# Side-chain swaps in a minibinder against a Peptostreptococcus GAF domain

The binder covers a surface near the N-terminus of its target, a GAF domain-containing protein from Peptostreptococcus. This surface comprises the first residues of the chain, a helical face with exposed nonpolar side chains, and the loop that follows. All structures and binding changes described here come from computational prediction, not measurement.

Target sequence: MFDIKIFDGLSTEEKYASMVMAIRGLVDTDDSVVSKLANASALINAIVGRMNWCGFYLDNGKQLELGPFQGMPACTKINYESGVCGKSFSIKKTLRVDNVHNFEGHIACDAASNSELVIPIIKDGVCKGVLDMDSAEFSRFGELEEKYIGECVKIIEAHVF

Starting binder, 63 residues: DDDDDDIEEAIARKFLKELMKQYFEDGGKLSDEEAEEIDELSENGLDDIQEAIKIILKLIASQ

A model of the two together, with the target as the first chain:
Amino acid sequence: MFDIKIFDGLSTEEKYASMVMAIRGLVDTDDSVVSKLANASALINAIVGRMNWCGFYLDNGKQLELGPFQGMPACTKINYESGVCGKSFSIKKTLRVDNVHNFEGHIACDAASNSELVIPIIKDGVCKGVLDMDSAEFSRFGELEEKYIGECVKIIEAHVF
Amino acid sequence: DDDDDDIEEAIARKFLKELMKQYFEDGGKLSDEEAEEIDELSENGLDDIQEAIKIILKLIASQ
């Protein structure tokens, strides 16, 4: 059984780099999209830590729809232009929001969220959805998180979609 | 770029070692074929080390 204790004793950057390698090993398989994303959300949530939500919203051709995640129940559907997720999807850019209460049009799917990182999943120029991460801390996500979680998303783009 | 590859390779080797350590401490075993494959991959560059990581992750997951 995979045990997160193997990351004890690593620096934060070493831990995040190892996270990228572990994500590749979990998704470079013949498993279903649902299984790969379920494992990816679980691993990212466990390694990055201090998050109250970590999961995917996937484009269904009409709007973003809730995919695999870790955390409390959340919005099942998000309009393309709405919230941090909808904005990130529409402009195809990572959005790092240090204080969600300052984000115009923020959707409070989890009232405990104070900061948020959303990374679009783009394959062959088409946005497939987003990885959405929320924390009860302000400014939880810095350059290091954006870099290494962004690398996880690139691997997901290549091996899941 | 070359410096980034050396650093990334070093992290990959360290991570592989920690995964192998966990696997054996939990009672895991390698067949002769698995041991030979991982040994060959671990002696090469980053892409092969990553493949070895994938193999050991699958073995850990199957325990």

The binder's first and third helices form the interface. Its Ile11, Ala12, Phe15, Gln50 and Ile53 surround target Met21, while its Leu19, Leu57 and Ile60 meet target Phe2. Each mutant is made from, and compared with, the best design so far, called the working design.

## F15L

If F15L is made, the binder is predicted to bind about equally well. In the first helix, Phe15 rests against target Phe7, Ser18, Met21 and Ala22, whereas the smaller leucine reaches only Phe7 and Ser18. The aromatic ring appears dispensable, but the swap is not kept.

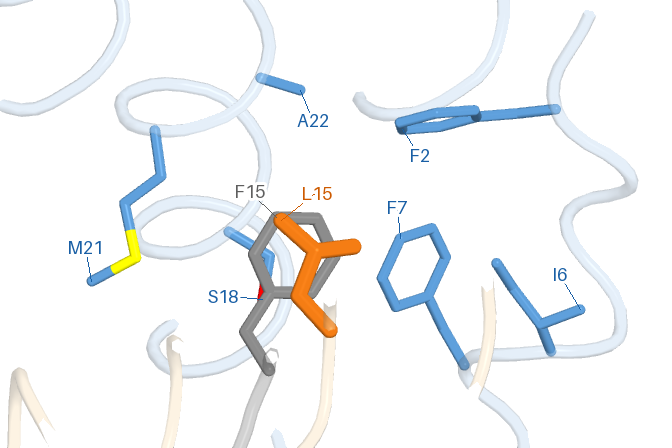
F15L beside target Phe7, Ser18, Met21 and Ala22, with the old side chain gray, the new one orange and target residues blue. These views use one predicted model apiece and draw its polar contacts as dashes; some don't hold up in repeat predictions, and the text doesn't count them.

## L57I

Versus the working design, L57I has similar predicted affinity and is set aside. This third-helix position retains target Phe2 and Ala22 and adds Gly25 and Leu26. Binder Lys54 meanwhile loses its hydrogen bond to the backbone of target Asp28, which may offset the added packing.

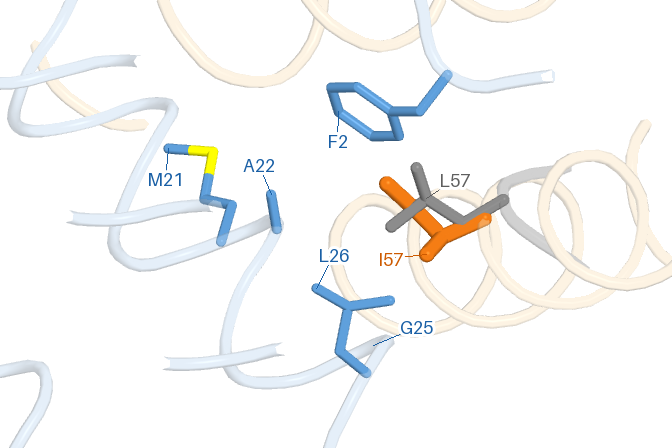
L57I with target Phe2, Ala22, Gly25 and Leu26.

## D1N, D47E, Q50L and S62A

The mutant combining D1N, D47E, Q50L and S62A registers lower predicted affinity and is discarded. No reliable placement on the target emerges. Of the original residues, only Gln50 makes steady contact, touching target Met21 and Arg24 and hydrogen-bonding to the Met21 backbone. A leucine side chain cannot make that bond, although no swap can be singled out.

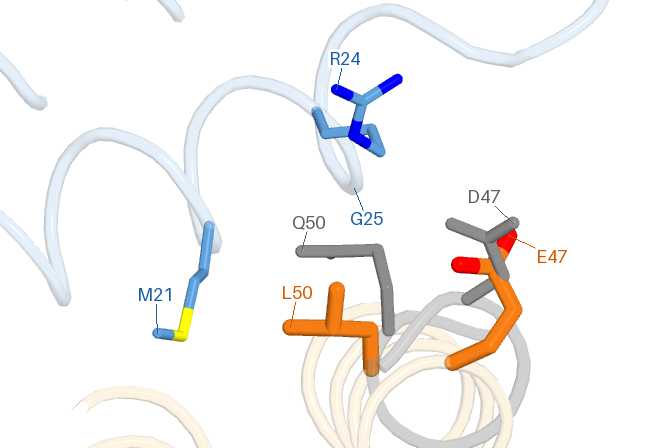
Q50L and D47E, with target Met21, Arg24 and Gly25.

## E8V, A12F, Q22N and K54H

Together, E8V, A12F, Q22N and K54H likely make a looser binder, with no dependable binding position, and are dropped. Originally, Glu8 grazes target Met21, Ala12 lies against it, Gln22 meets target Asp3 and Ile6, and Lys54 forms a salt bridge with target Asp28. Crowding at position 12, shorter reach at 22 and lost charge at 54 are all plausible causes.

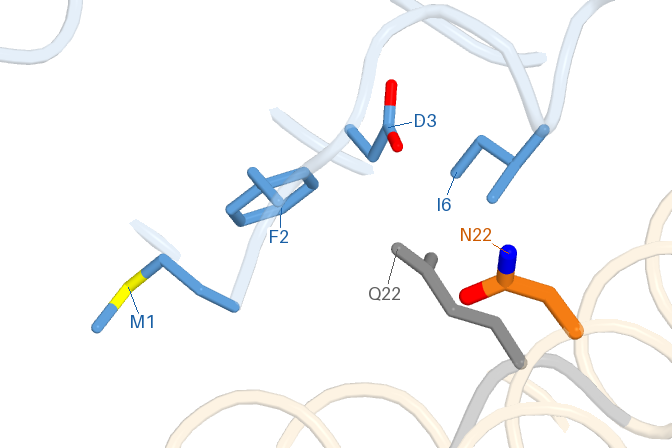
Q22N with target Met1, Phe2, Asp3 and Ile6.

## L19Q

In silico, the L19Q mutant's affinity declines, and its placement becomes uncertain. Leu19, in the first helix, sits against the ring of target Phe2. A polar amide is probably a poor partner for that nonpolar surface, and leucine stays.

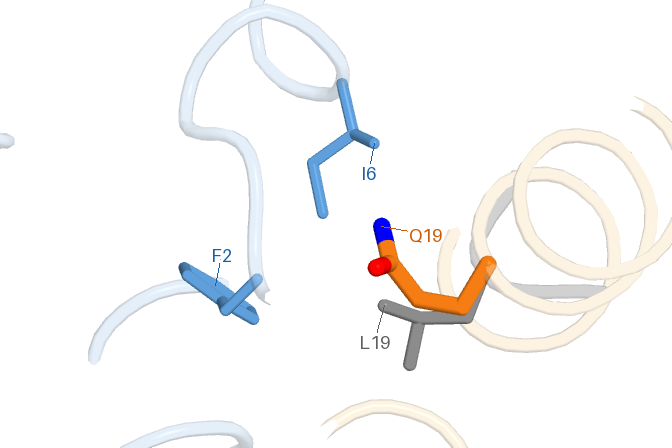
L19Q laid onto the earlier design's pose, with target Phe2 and Ile6.

## L19H

Predicted binding after L19H deteriorates, again without a trustworthy arrangement of the complex. Histidine offers target Phe2 a ring, but a polar one. Both replacements thus suggest that position 19 needs a hydrophobic side chain, and Leu19 is retained.

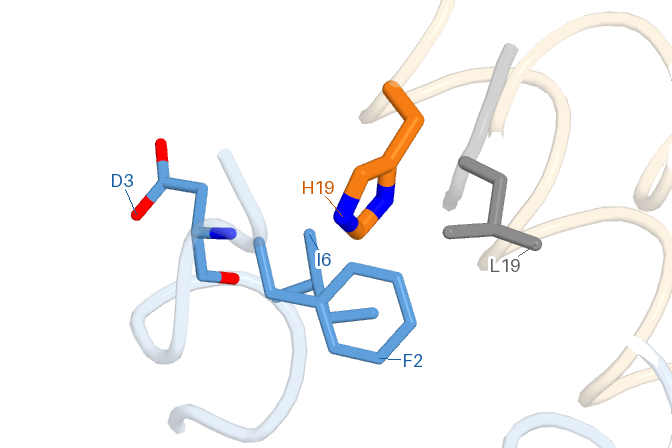
L19H with target Phe2, Asp3 and Ile6.

## A12G and I53L

If A12G and I53L are made, the binder is expected to bind worse, so neither is kept. Ala12 and Ile53 contact target Met21 from different helices, and the mutant cannot be positioned reliably. Glycine removes a methyl group and tends to destabilize helices, while leucine changes the branching. Either could disturb the fit.

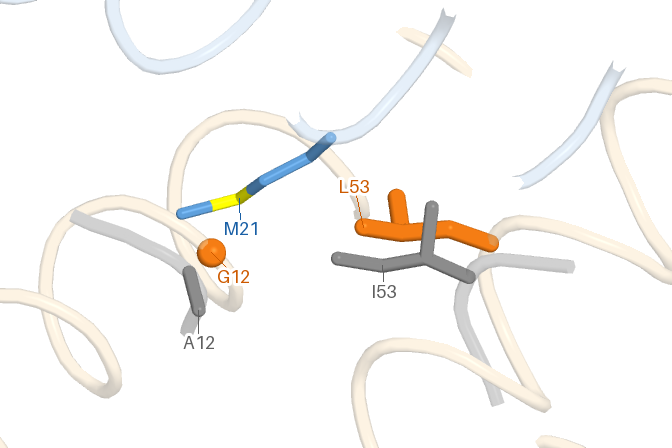
I53L and A12G around target Met21.

## E18R

Versus the working design, E18R is predicted to bind better. Glu18, in the first helix, only brushes target Ile6. Arginine lies along target Ile6 and Leu10 and hydrogen-bonds to the backbone of Ile6 and Asp8. Its length and ability to donate hydrogen bonds probably explain the gain, and a positive charge may suit this acidic region. This mutant becomes the working design.

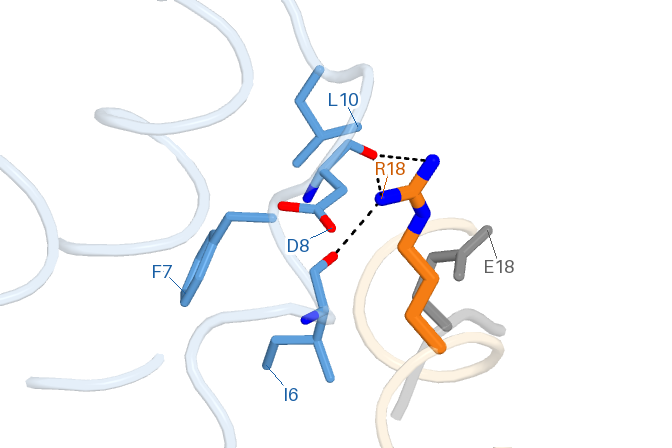
E18R with target Ile6, Phe7, Asp8 and Leu10.

## R18Q and I53M

The mutant carrying R18Q and I53M shows a large fall in predicted affinity and is discarded. No credible bound arrangement is found. The shorter, neutral glutamine may not reach the target backbone as Arg18 does, and methionine replaces a rigid, branched neighbor of target Met21 with a flexible one. Their effects cannot be separated.

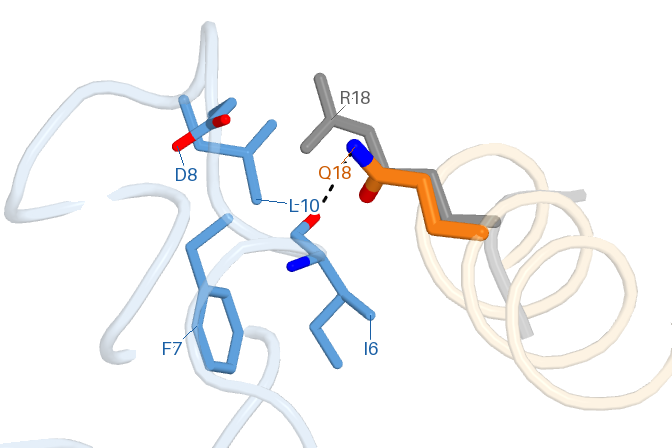
R18Q with target Ile6, Phe7, Asp8 and Leu10.

## Q22F

Q22F likely makes the binder looser. In the working design, binder Gln22 hydrogen-bonds to the backbone of target Met1 and Asp3. Phenylalanine spreads across target Met1, Phe2, Asp3 and Ile6 but cannot form those bonds. Broader packing apparently fails to compensate, so glutamine stays.

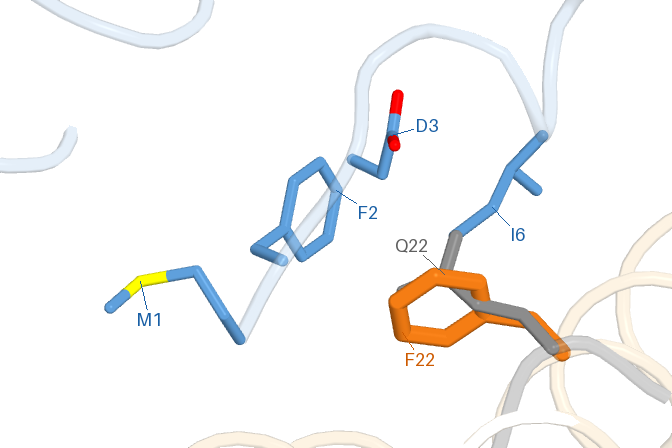
Q22F with target Met1, Phe2, Asp3 and Ile6.

## K58Q

In silico, the K58Q mutant's affinity is on par with the working design. Lys58, in the third helix, has no persistent target contact, and glutamine only skims target Asp28 and Thr29. So light a touch seems to add little, and the working design is unchanged.

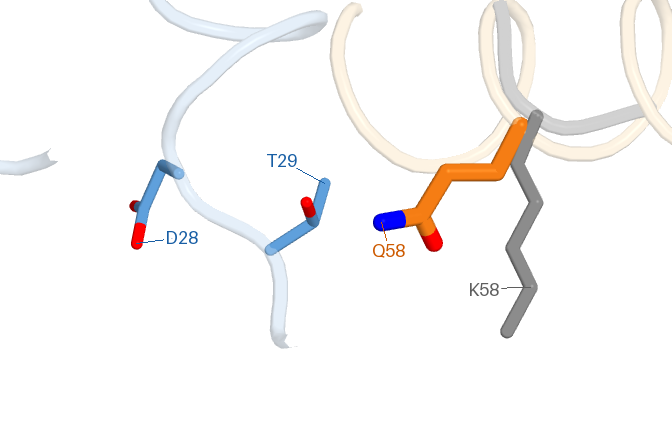
K58Q with target Asp28 and Thr29.

## L57V and K58Q

Predicted binding after L57V and K58Q improves greatly, and both are carried forward. Val57 preserves leucine's contacts with target Phe2, Ala22 and Gly25 and adds Leu26. Gln58, replacing a lysine without steady contacts, now hydrogen-bonds to the backbone of target Gly25 and Asp28 and rests against Gly25 and Thr29.

Because K58Q alone changes little, the gain appears to require valine, either by itself or in partnership. Its smaller size may let the helix approach closely enough for glutamine to engage the loop.

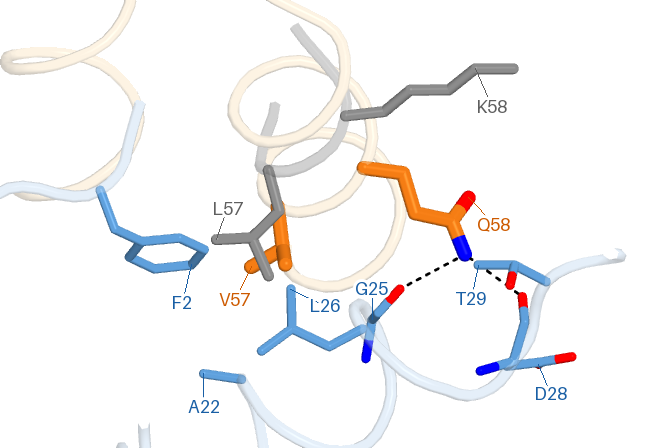
L57V and K58Q with target Phe2, Ala22, Gly25, Leu26, Asp28 and Thr29.

## I7K, F15L, N44G and A61M

If I7K, F15L, N44G and A61M are made, the binder is predicted to bind better, and this becomes the working design. Lys7 forms a salt bridge with target Glu13, where isoleucine had no lasting contact. Met61 meets target Phe2 and Leu26, whereas alanine scarcely reached Leu26. Leu15 keeps target Ser18 and Met21 but gives up Ile6, Phe7 and Ala22, and loop position 44 stays clear of the target. The new charge pair and nonpolar packing are plausible contributors, though neither is tested alone.

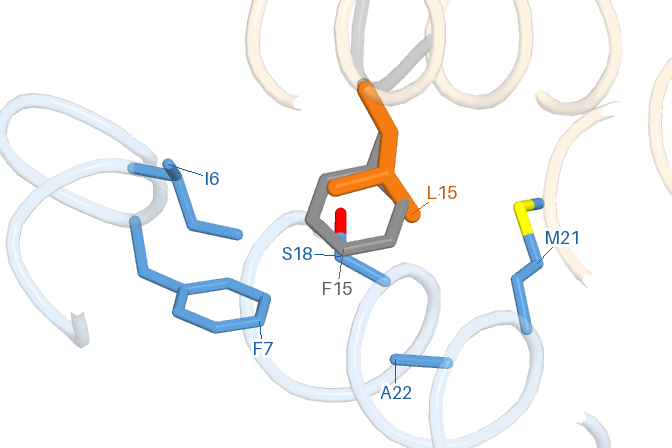
F15L with target Ile6, Phe7, Ser18, Met21 and Ala22.

## I53Q

Versus the working design, I53Q is predicted to bind worse and is not adopted. Glutamine still touches target Met21, but its amide is probably less suited than isoleucine to that nonpolar neighbor. Binder Glu8 also loses contact with target Met21, and binder Lys54 with target Arg24.

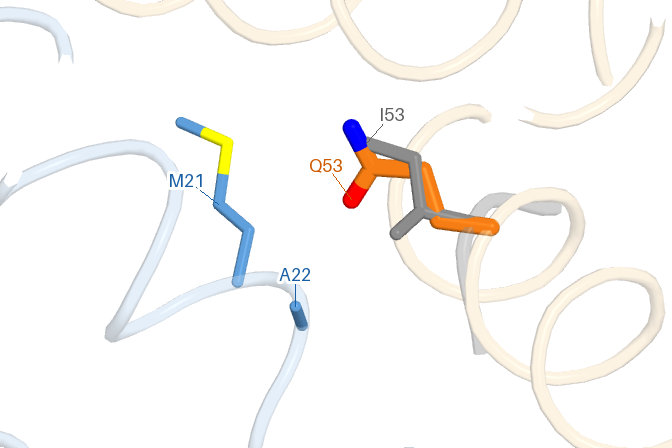
I53Q with target Met21 and Ala22.

## D4E

The D4E mutant registers essentially unchanged predicted affinity and is left aside. Asp4, early in the first helix, makes no regular target contact. The longer glutamate brings its negative charge near target Glu13, but any repulsion seems too weak to matter.

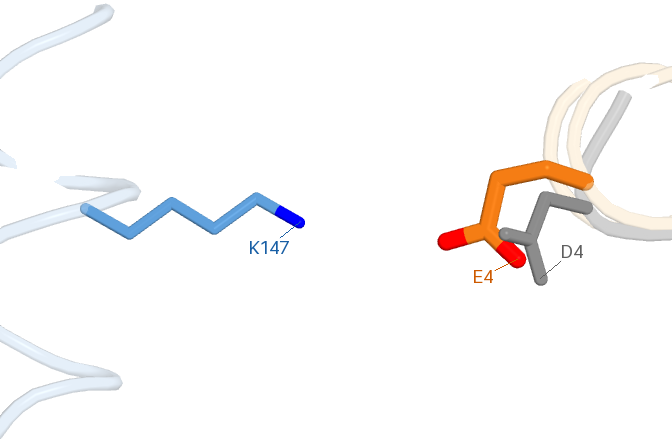
D4E with target Lys147.

## D3A, Q50L, V57I and M61A

Together, D3A, Q50L, V57I and M61A likely make a much looser binder and are discarded. Position 3 stays off the interface, and Leu50 packs against target Met21 and Arg24, which glutamine only grazed. Ile57 retains target Leu26 but loses Phe2, Ala22 and Gly25, while Ala61 gives up methionine's contacts with Phe2 and Leu26. The salt bridge between binder Lys7 and target Glu13 also disappears. Lost packing near the end of the third helix is a plausible cause, but no swap is isolated.

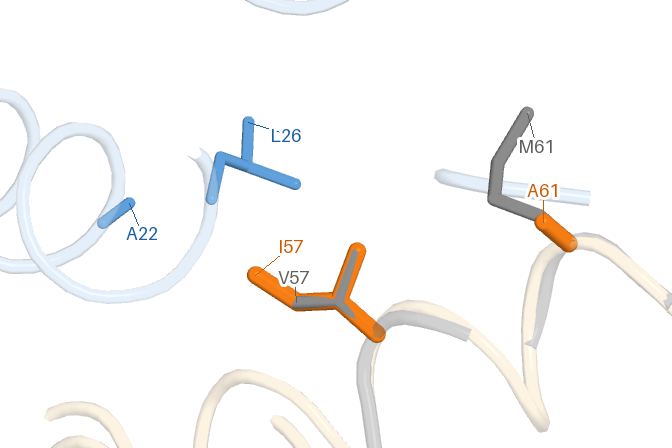
V57I and M61A with target Ala22 and Leu26, the old binder laid onto the new pose.

## What the target asks of a binder

The best design carries I7K, F15L, E18R, N44G, L57V, K58Q and A61M. Its interface is modelled with confidence, and its predicted binding is far better than that of the start.

Final binder: DDDDDDKEEAIARKLLKRLMKQYFEDGGKLSDEEAEEIDELSEGGLDDIQEAIKIIVQLIMSQ

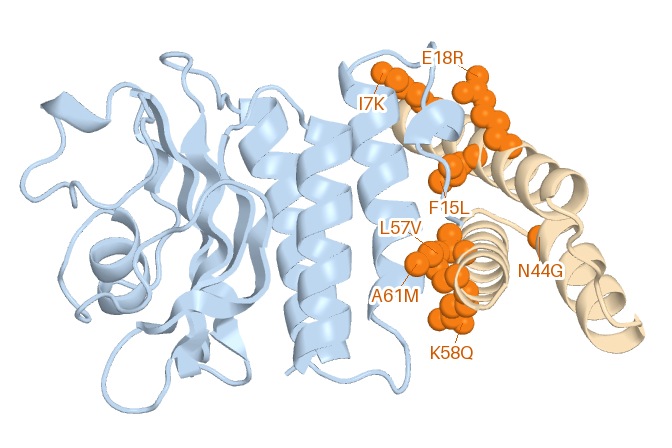
The final complex, with the target pale blue, the binder pale orange and side chains that differ from the start as orange spheres.

The predictions favor a nonpolar center. Binder Ile11, Ala12, Leu15 and Ile53 surround target Met21, with phenylalanine also acceptable at position 15. Binder Leu19, Val57 and Met61 cover target Phe2, and the latter two reach Leu26.

At the edges, the predictions favor side chains that hydrogen-bond to the target backbone: Arg18 to Ile6 and Asp8, Gln22 to Met1 and Asp3, and Gln58, when paired with the compact Val57, to Gly25 and Asp28. Binder Lys7, Glu51 and Lys54 complement target Glu13, Arg24 and Asp28, respectively, although their individual value is untested.

The predictions argue against polar side chains at binder positions 19 and 53 and against trading Gln22's hydrogen bonds for aromatic bulk. Less directly, they caution against enlarging position 57 while shortening position 61.